# Shaping a minibinder against the methyltransferase RlmG

Our target is RlmG from Vibrio, a 23S rRNA guanine-N2 methyltransferase, possibly just one domain of it. The site is a helical surface with a loop alongside, and our 85-residue minibinder meets it mainly with strands and loops.

Here is the target: MGARFILEHISALDANGKDVVDLGCGNGVLSLKLKKTFPQARITAVDESYMATASAKNNFEINQLPDSDCQFITNNCLDGFGVESQDLVVCNPPFHQQQAVTDHIAWQMFCDAKHVLRSQGELMVIGNRHLGYDKKLARLFGKHNVKRVASNAKFVILQATK

And here is the starting binder: DDDLSEEDEREVKRLLRKYLREEGYEINYIEKPVVISGMIFAAITVKNYIFKVFVEIKPGMTIEDQSRALAKELIEKVREHERRQ

Backbone model:
């Protein structure tokens, strides 16, 4: 996907003292970088795969990162999460060869992010530049609240503000 | 990715509120329902928690049919969430 690309831009997030969700966390690479860069971030790493969230928790332990203020949750996106409970959501939506599946997953992730974010909270998305994520984010957050943070030949980083 | 008409959007929202209220649940907020790749999507908040669902639109389904199918799955998710509380 594009995890390496977003890692180059992580310092712009200023996550210390904030409630942060790593949505679709996989093995926890984004969460690890966030916690190393911002030791006072309270990170919730979420993935639908128990193996992924278990791996993320183990990777914190292996890297000797404190996790007393972190959570690792296996869940269908953010179903049942509290509204306006988070300051920042970082999302690297999974790719699926069937585009309809990719579109449904991304839409769910972005919709859930919008609702769990507090006012002025931010969603940062990394994805393939051809997947139309900018249009999905504009439909959910409003066109004037979405900006392109960075792009390269394959990927784009988008930021939506609630 | 065709959006519902404004009339259909209002009807989906109205029916979702009705069906959830019949089961004792008050919807705090309903996101604008959308159709993506033959699936209708609804997202709601109940007691300040978010729940969402995609439902396949089968031939002949009316807006009422779609709304009832959405509500059935959403009610199940809300009930499951309550059991975990």

The structures and binding effects we discuss are a prediction model's presumably reasonable guesses, and none is a measurement. Each design changes the best binder so far, which we call the template, and is compared with it.

## 1. V34D

We begin on the binder's second strand, where V34 rests against the target's W107. With V34D, we expect a weaker binder. The aspartate forms a salt bridge with target R139 but leaves the tryptophan, and the new charge pair probably cannot repay that lost hydrophobic contact.

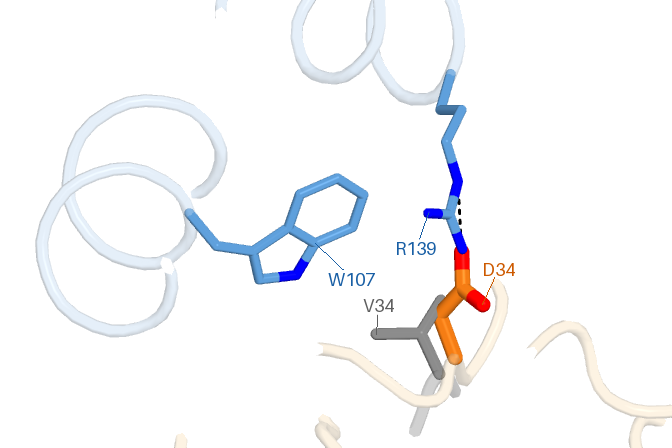
V34D near target W107 and R139, with the old side chain gray, the new one orange and target residues blue. The close-ups each come from a single predicted structure, whose polar contacts are dashed; the discussion ignores those that don't recur across predictions.

## 2. I36Y

Along the same strand, I36 touches target H104 and W107, and its backbone hydrogen-bonds to H104. I36Y is predicted to leave stability about unchanged. Tyrosine lies against target A100 and H104, giving up W107 and the hydrogen bond. It looks like an even trade, and we keep isoleucine.

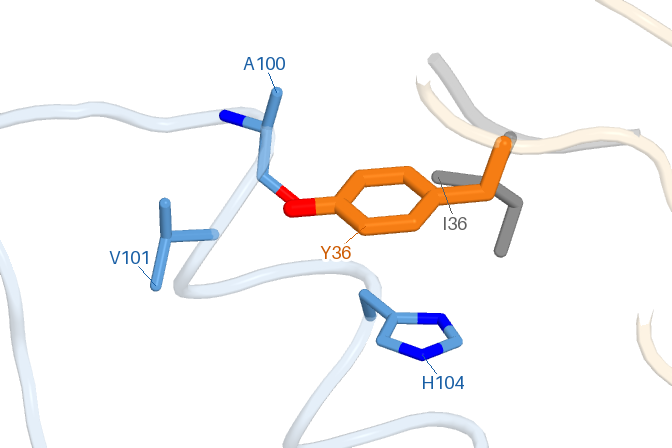
I36Y with target A100, V101 and H104, the old binder overlaid on the new pose.

## 3. D1Y

Now look at the binder's N-terminus, where D1 sits near another negative charge, target D103. D1Y is predicted to stabilize the complex. The tyrosine settles against target W107, K136 and R139, and hydrogen-bonds to R139. Removing repulsion and adding a broad contact surface may both help. This becomes our template.

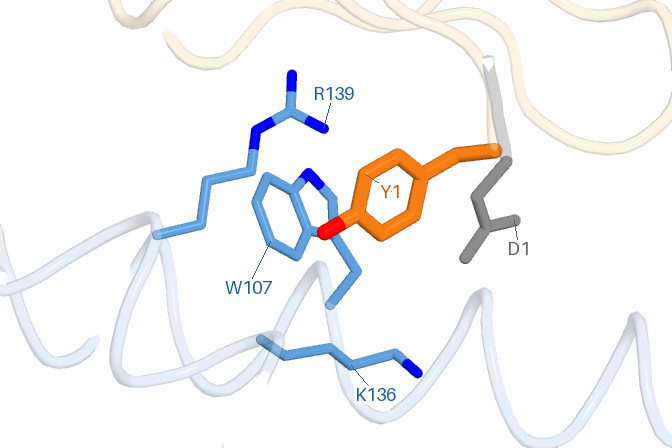
D1Y beside target W107, K136 and R139.

## 4. I50K

On the fourth strand, I50 touches target F81 and H115 while pairing its backbone with target G80 and F81. I50K is expected to be a weaker binder. The backbone pairing survives, and lysine even makes salt bridges with target D79 and D112. But the side chain leaves F81, and stripping water from its charge may cost more than the bridges return.

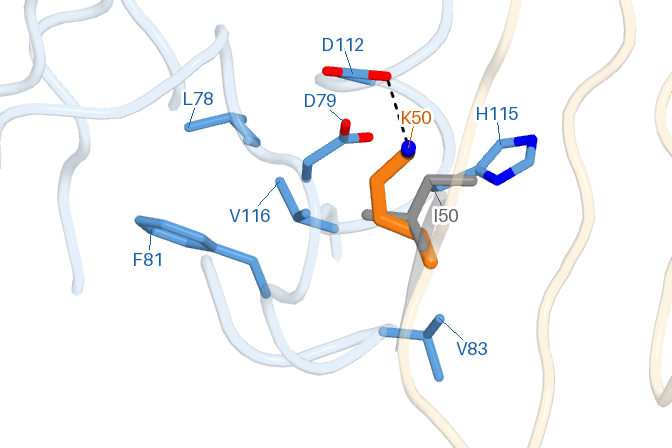
I50K among target L78, D79, F81, V83, D112, H115 and V116.

## 5. Y49K

Next door, binder Y49 lies across G80, F81 and G82 of the target loop. The prediction for Y49K is a strongly destabilized complex. Of those neighbors, lysine retains only G80. Glycines leave the backbone exposed, and a flat ring probably covers it much better than a flexible chain.

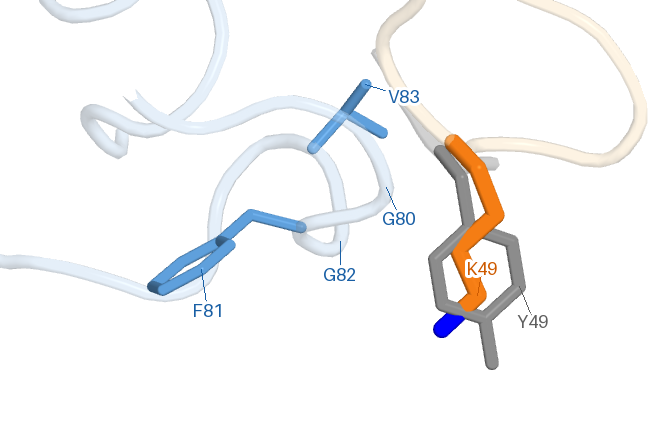
Y49K alongside the target loop from G80 to V83.

## 6. F41K

F41, on the binder's third strand, nestles against target W107 and Q108. F41K is expected to be a much weaker binder. The model cannot place it reliably, so we have no new contacts to read. Plausibly, a charge is a poor substitute for a ring at this hydrophobic spot.

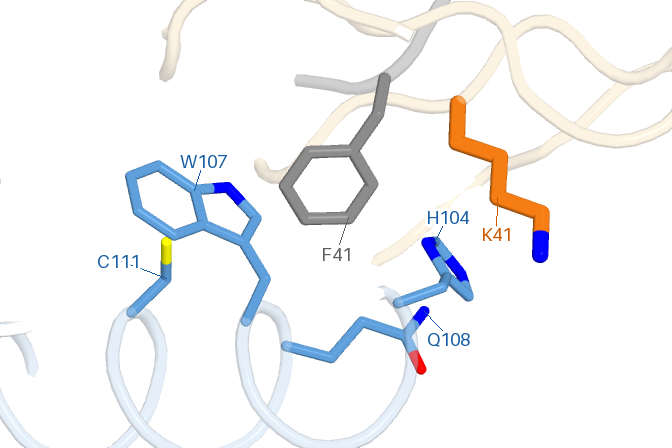
F41K with target H104, W107, Q108 and C111.

## 7. E31Y

The binder's loop residue E31 touches target L140, forms a salt bridge with K114 and hydrogen-bonds to H115. E31Y is predicted to destabilize the complex greatly. Here too, no trustworthy pose emerges. The rigid ring may fit badly, or the polar contacts may be missed; this design cannot tell us which.

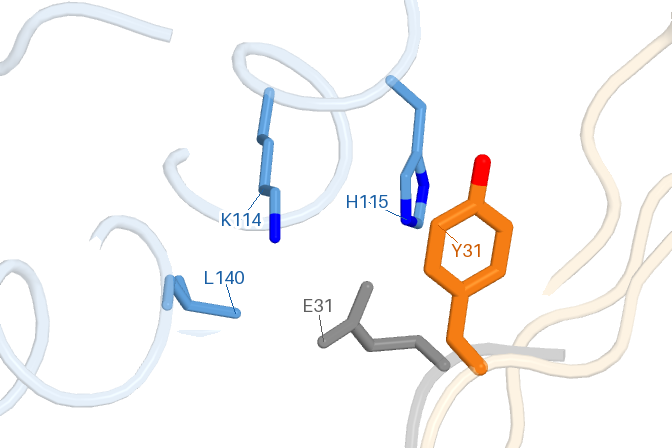
E31Y near target K114, H115 and L140.

## 8. F51A

Back on the fourth strand, binder F51 touches target G80. For F51A, we expect much weaker binding. Alanine keeps no steady hold on the target, and binder Y49 slips off target F81 and G82. That suggests the phenylalanine also supports its neighbors at the loop.

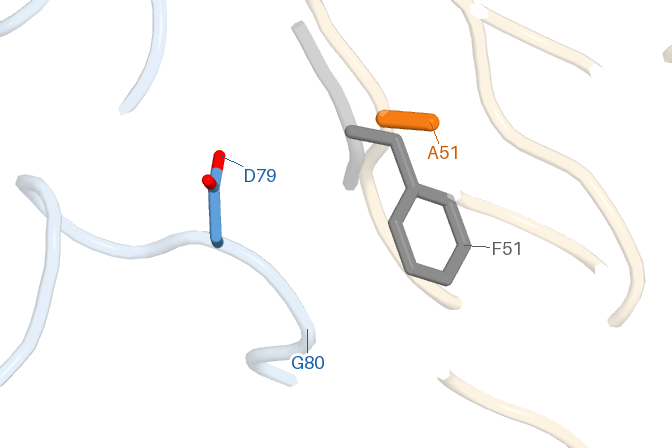
F51A opposite target D79 and G80.

## 9. Y29D

Y29, on the binder's first strand, leans on target H115. Y29D is predicted to destabilize the complex substantially. The short aspartate only grazes the histidine, so the tyrosine's reach and aromatic surface probably matter.

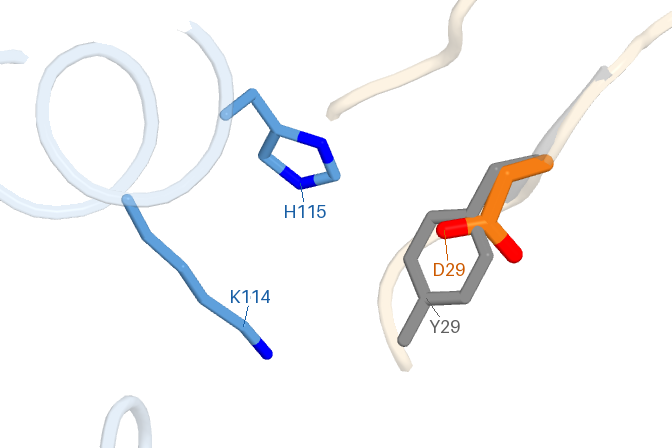
Y29D beside target K114 and H115.

## 10. A43M

On the third strand, the binder's small A43 meets target C111. A43M is expected to be a far weaker binder. Methionine keeps C111 and reaches H115, but other contacts go: binder E31 with target L140, T45 with H115, and I50 with F81. The extra bulk seems to disturb a close fit.

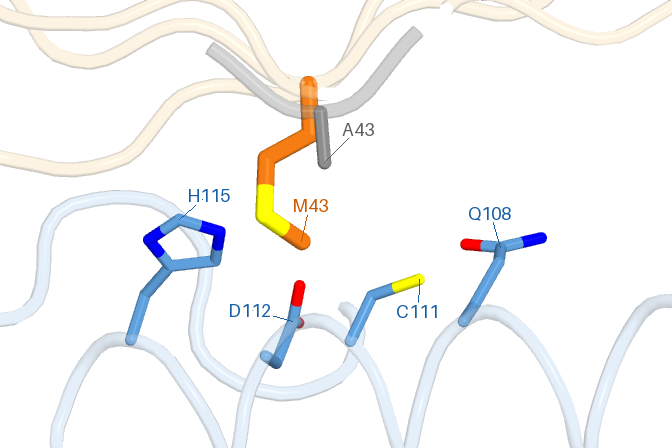
A43M among target Q108, C111, D112 and H115.

## 11. K32E

The binder's loop residue K32 lies near target R139, positive beside positive. K32E is predicted to destabilize the complex markedly. Glutamate finds no lasting partner, not even R139, and binder E31, A43 and T45 each lose a contact. Why the penalty is so large is unclear from the contacts.

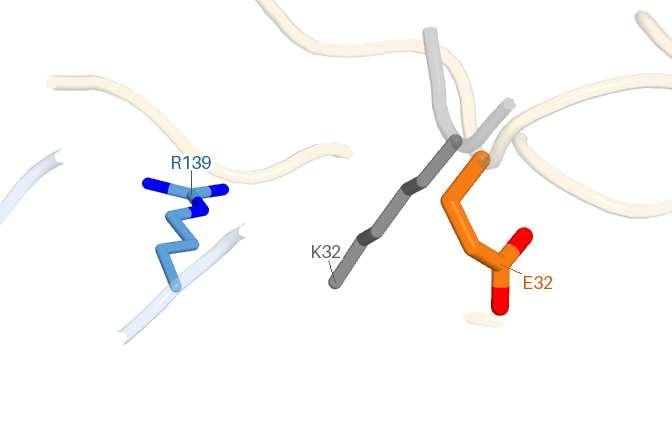
K32E near target R139.

## 12. Y1K

We return to binder Y1, which touches target W107, K136 and R139 and hydrogen-bonds to R139. With Y1K, the expectation is a weaker binder. Lysine merely brushes target D103. Tyrosine now outperforms both an acid and a base, which suggests that its own contacts matter, beyond relief of repulsion.

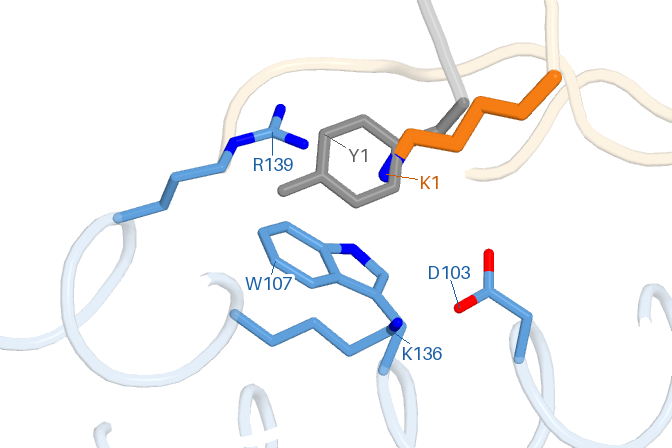
Y1K with target D103, W107, K136 and R139.

## 13. S37H

S37 sits in a binder loop, just skimming target A100. S37H is predicted to stabilize the complex. Histidine makes fuller contact with A100, and binder A43 and K52 now touch target W107. The larger side chain probably fills space that serine leaves open. We carry it forward in the template.

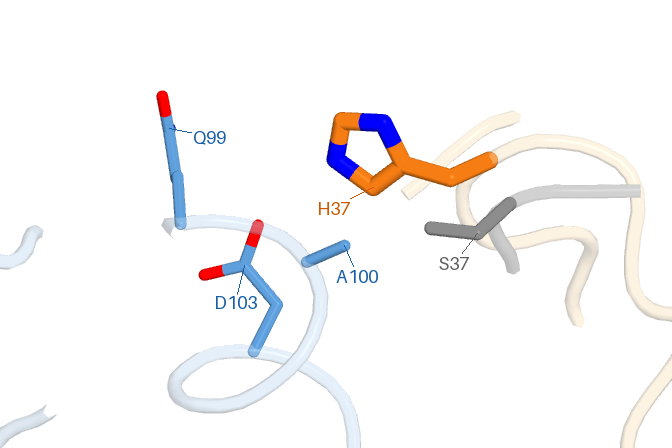
S37H beside target Q99, A100 and D103.

## 14. M39E

In this template, M39 on the third strand has no consistent target contact. M39E is expected to be a much weaker binder. Glutamate touches and hydrogen-bonds to target H104, yet binder A43 and K52 lose target W107. Perhaps the charge is costly to bury, or methionine supports the binder's own fold.

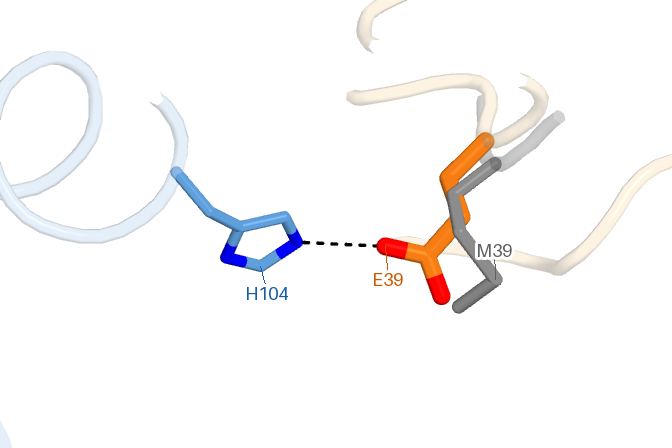
M39E next to target H104.

## 15. V53Q

V53, on the binder's fourth strand, also lacks a steady target partner. V53Q is predicted to stabilize the complex. Glutamine has no lasting contact either, so the effect is presumably indirect. Binder Y1 gains a hydrogen bond to target K136 and I36 one to H104, while some other contacts fade, leaving the cause uncertain. This is our new template.

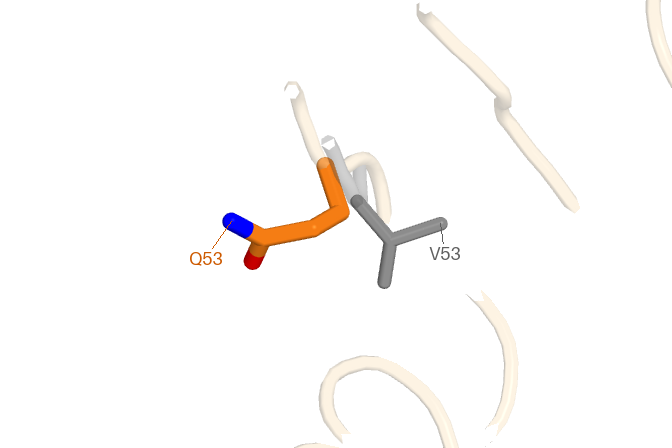
V53Q, with no target residue close enough to be drawn.

## 16. E31K

Binder E31 now touches target C111, still with its salt bridge to K114 and hydrogen bond to H115. E31K leaves predicted stability essentially the same. Lysine lies against C111 and H115 without those polar bonds, so they appear dispensable. Given the earlier tyrosine result, flexibility may matter more here than the sign of the charge. We keep glutamate.

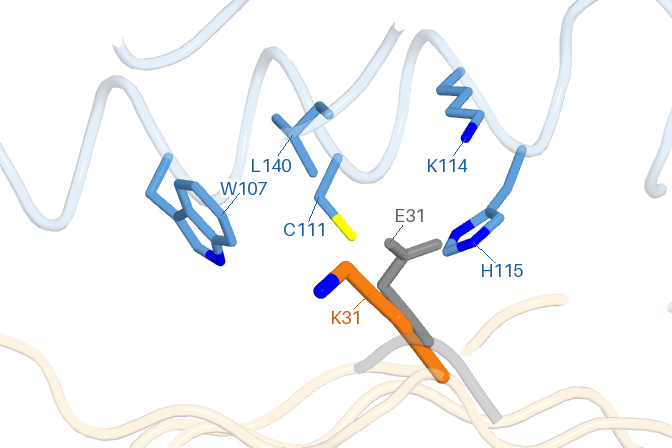
E31K among target W107, C111, K114, H115 and L140.

## What the predictions favor

The best design is D1Y+S37H+V53Q. It has a confidently modelled interface and is expected to be a much stronger binder than our starting point.

Its sequence is: YDDLSEEDEREVKRLLRKYLREEGYEINYIEKPVVIHGMIFAAITVKNYIFKQFVEIKPGMTIEDQSRALAKELIEKVREHERRQ

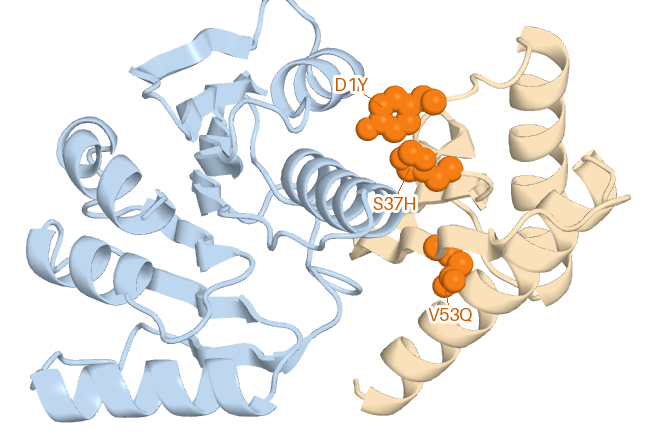
The final complex, with the target pale blue, the binder pale orange and side chains that differ from the start as orange spheres.

So what does this target want? Along its helix, the predictions favor hydrophobic contact: binder V34 and F41 against target W107, an aromatic Y29 against H115, and a small residue at binder position 43 near C111. Position 36 accepts isoleucine or tyrosine beside target H104.

At the target loop, they favor rings at binder positions 49 and 51, with hydrophobic I50 between them pairing its backbone with target G80 and F81. Binder K52 forms salt bridges with target D79 and D112, and K77 with D79, though neither lysine is tested.

Toward the edges, the model prefers binder Y1 against target K136 and R139, and H37, which ends up touching target A100 and H104 and hydrogen-bonding to D103. Position 31 tolerates glutamate or lysine. Glutamine at 53 and lysine at 32 are favored for reasons the contacts leave open.

Finally, the predictions argue against a ring at 31, bulk at 43, an acid at 39, and trading hydrophobic or aromatic contacts for charges. Even a new salt bridge can come with weaker predicted binding when it replaces a good nonpolar fit.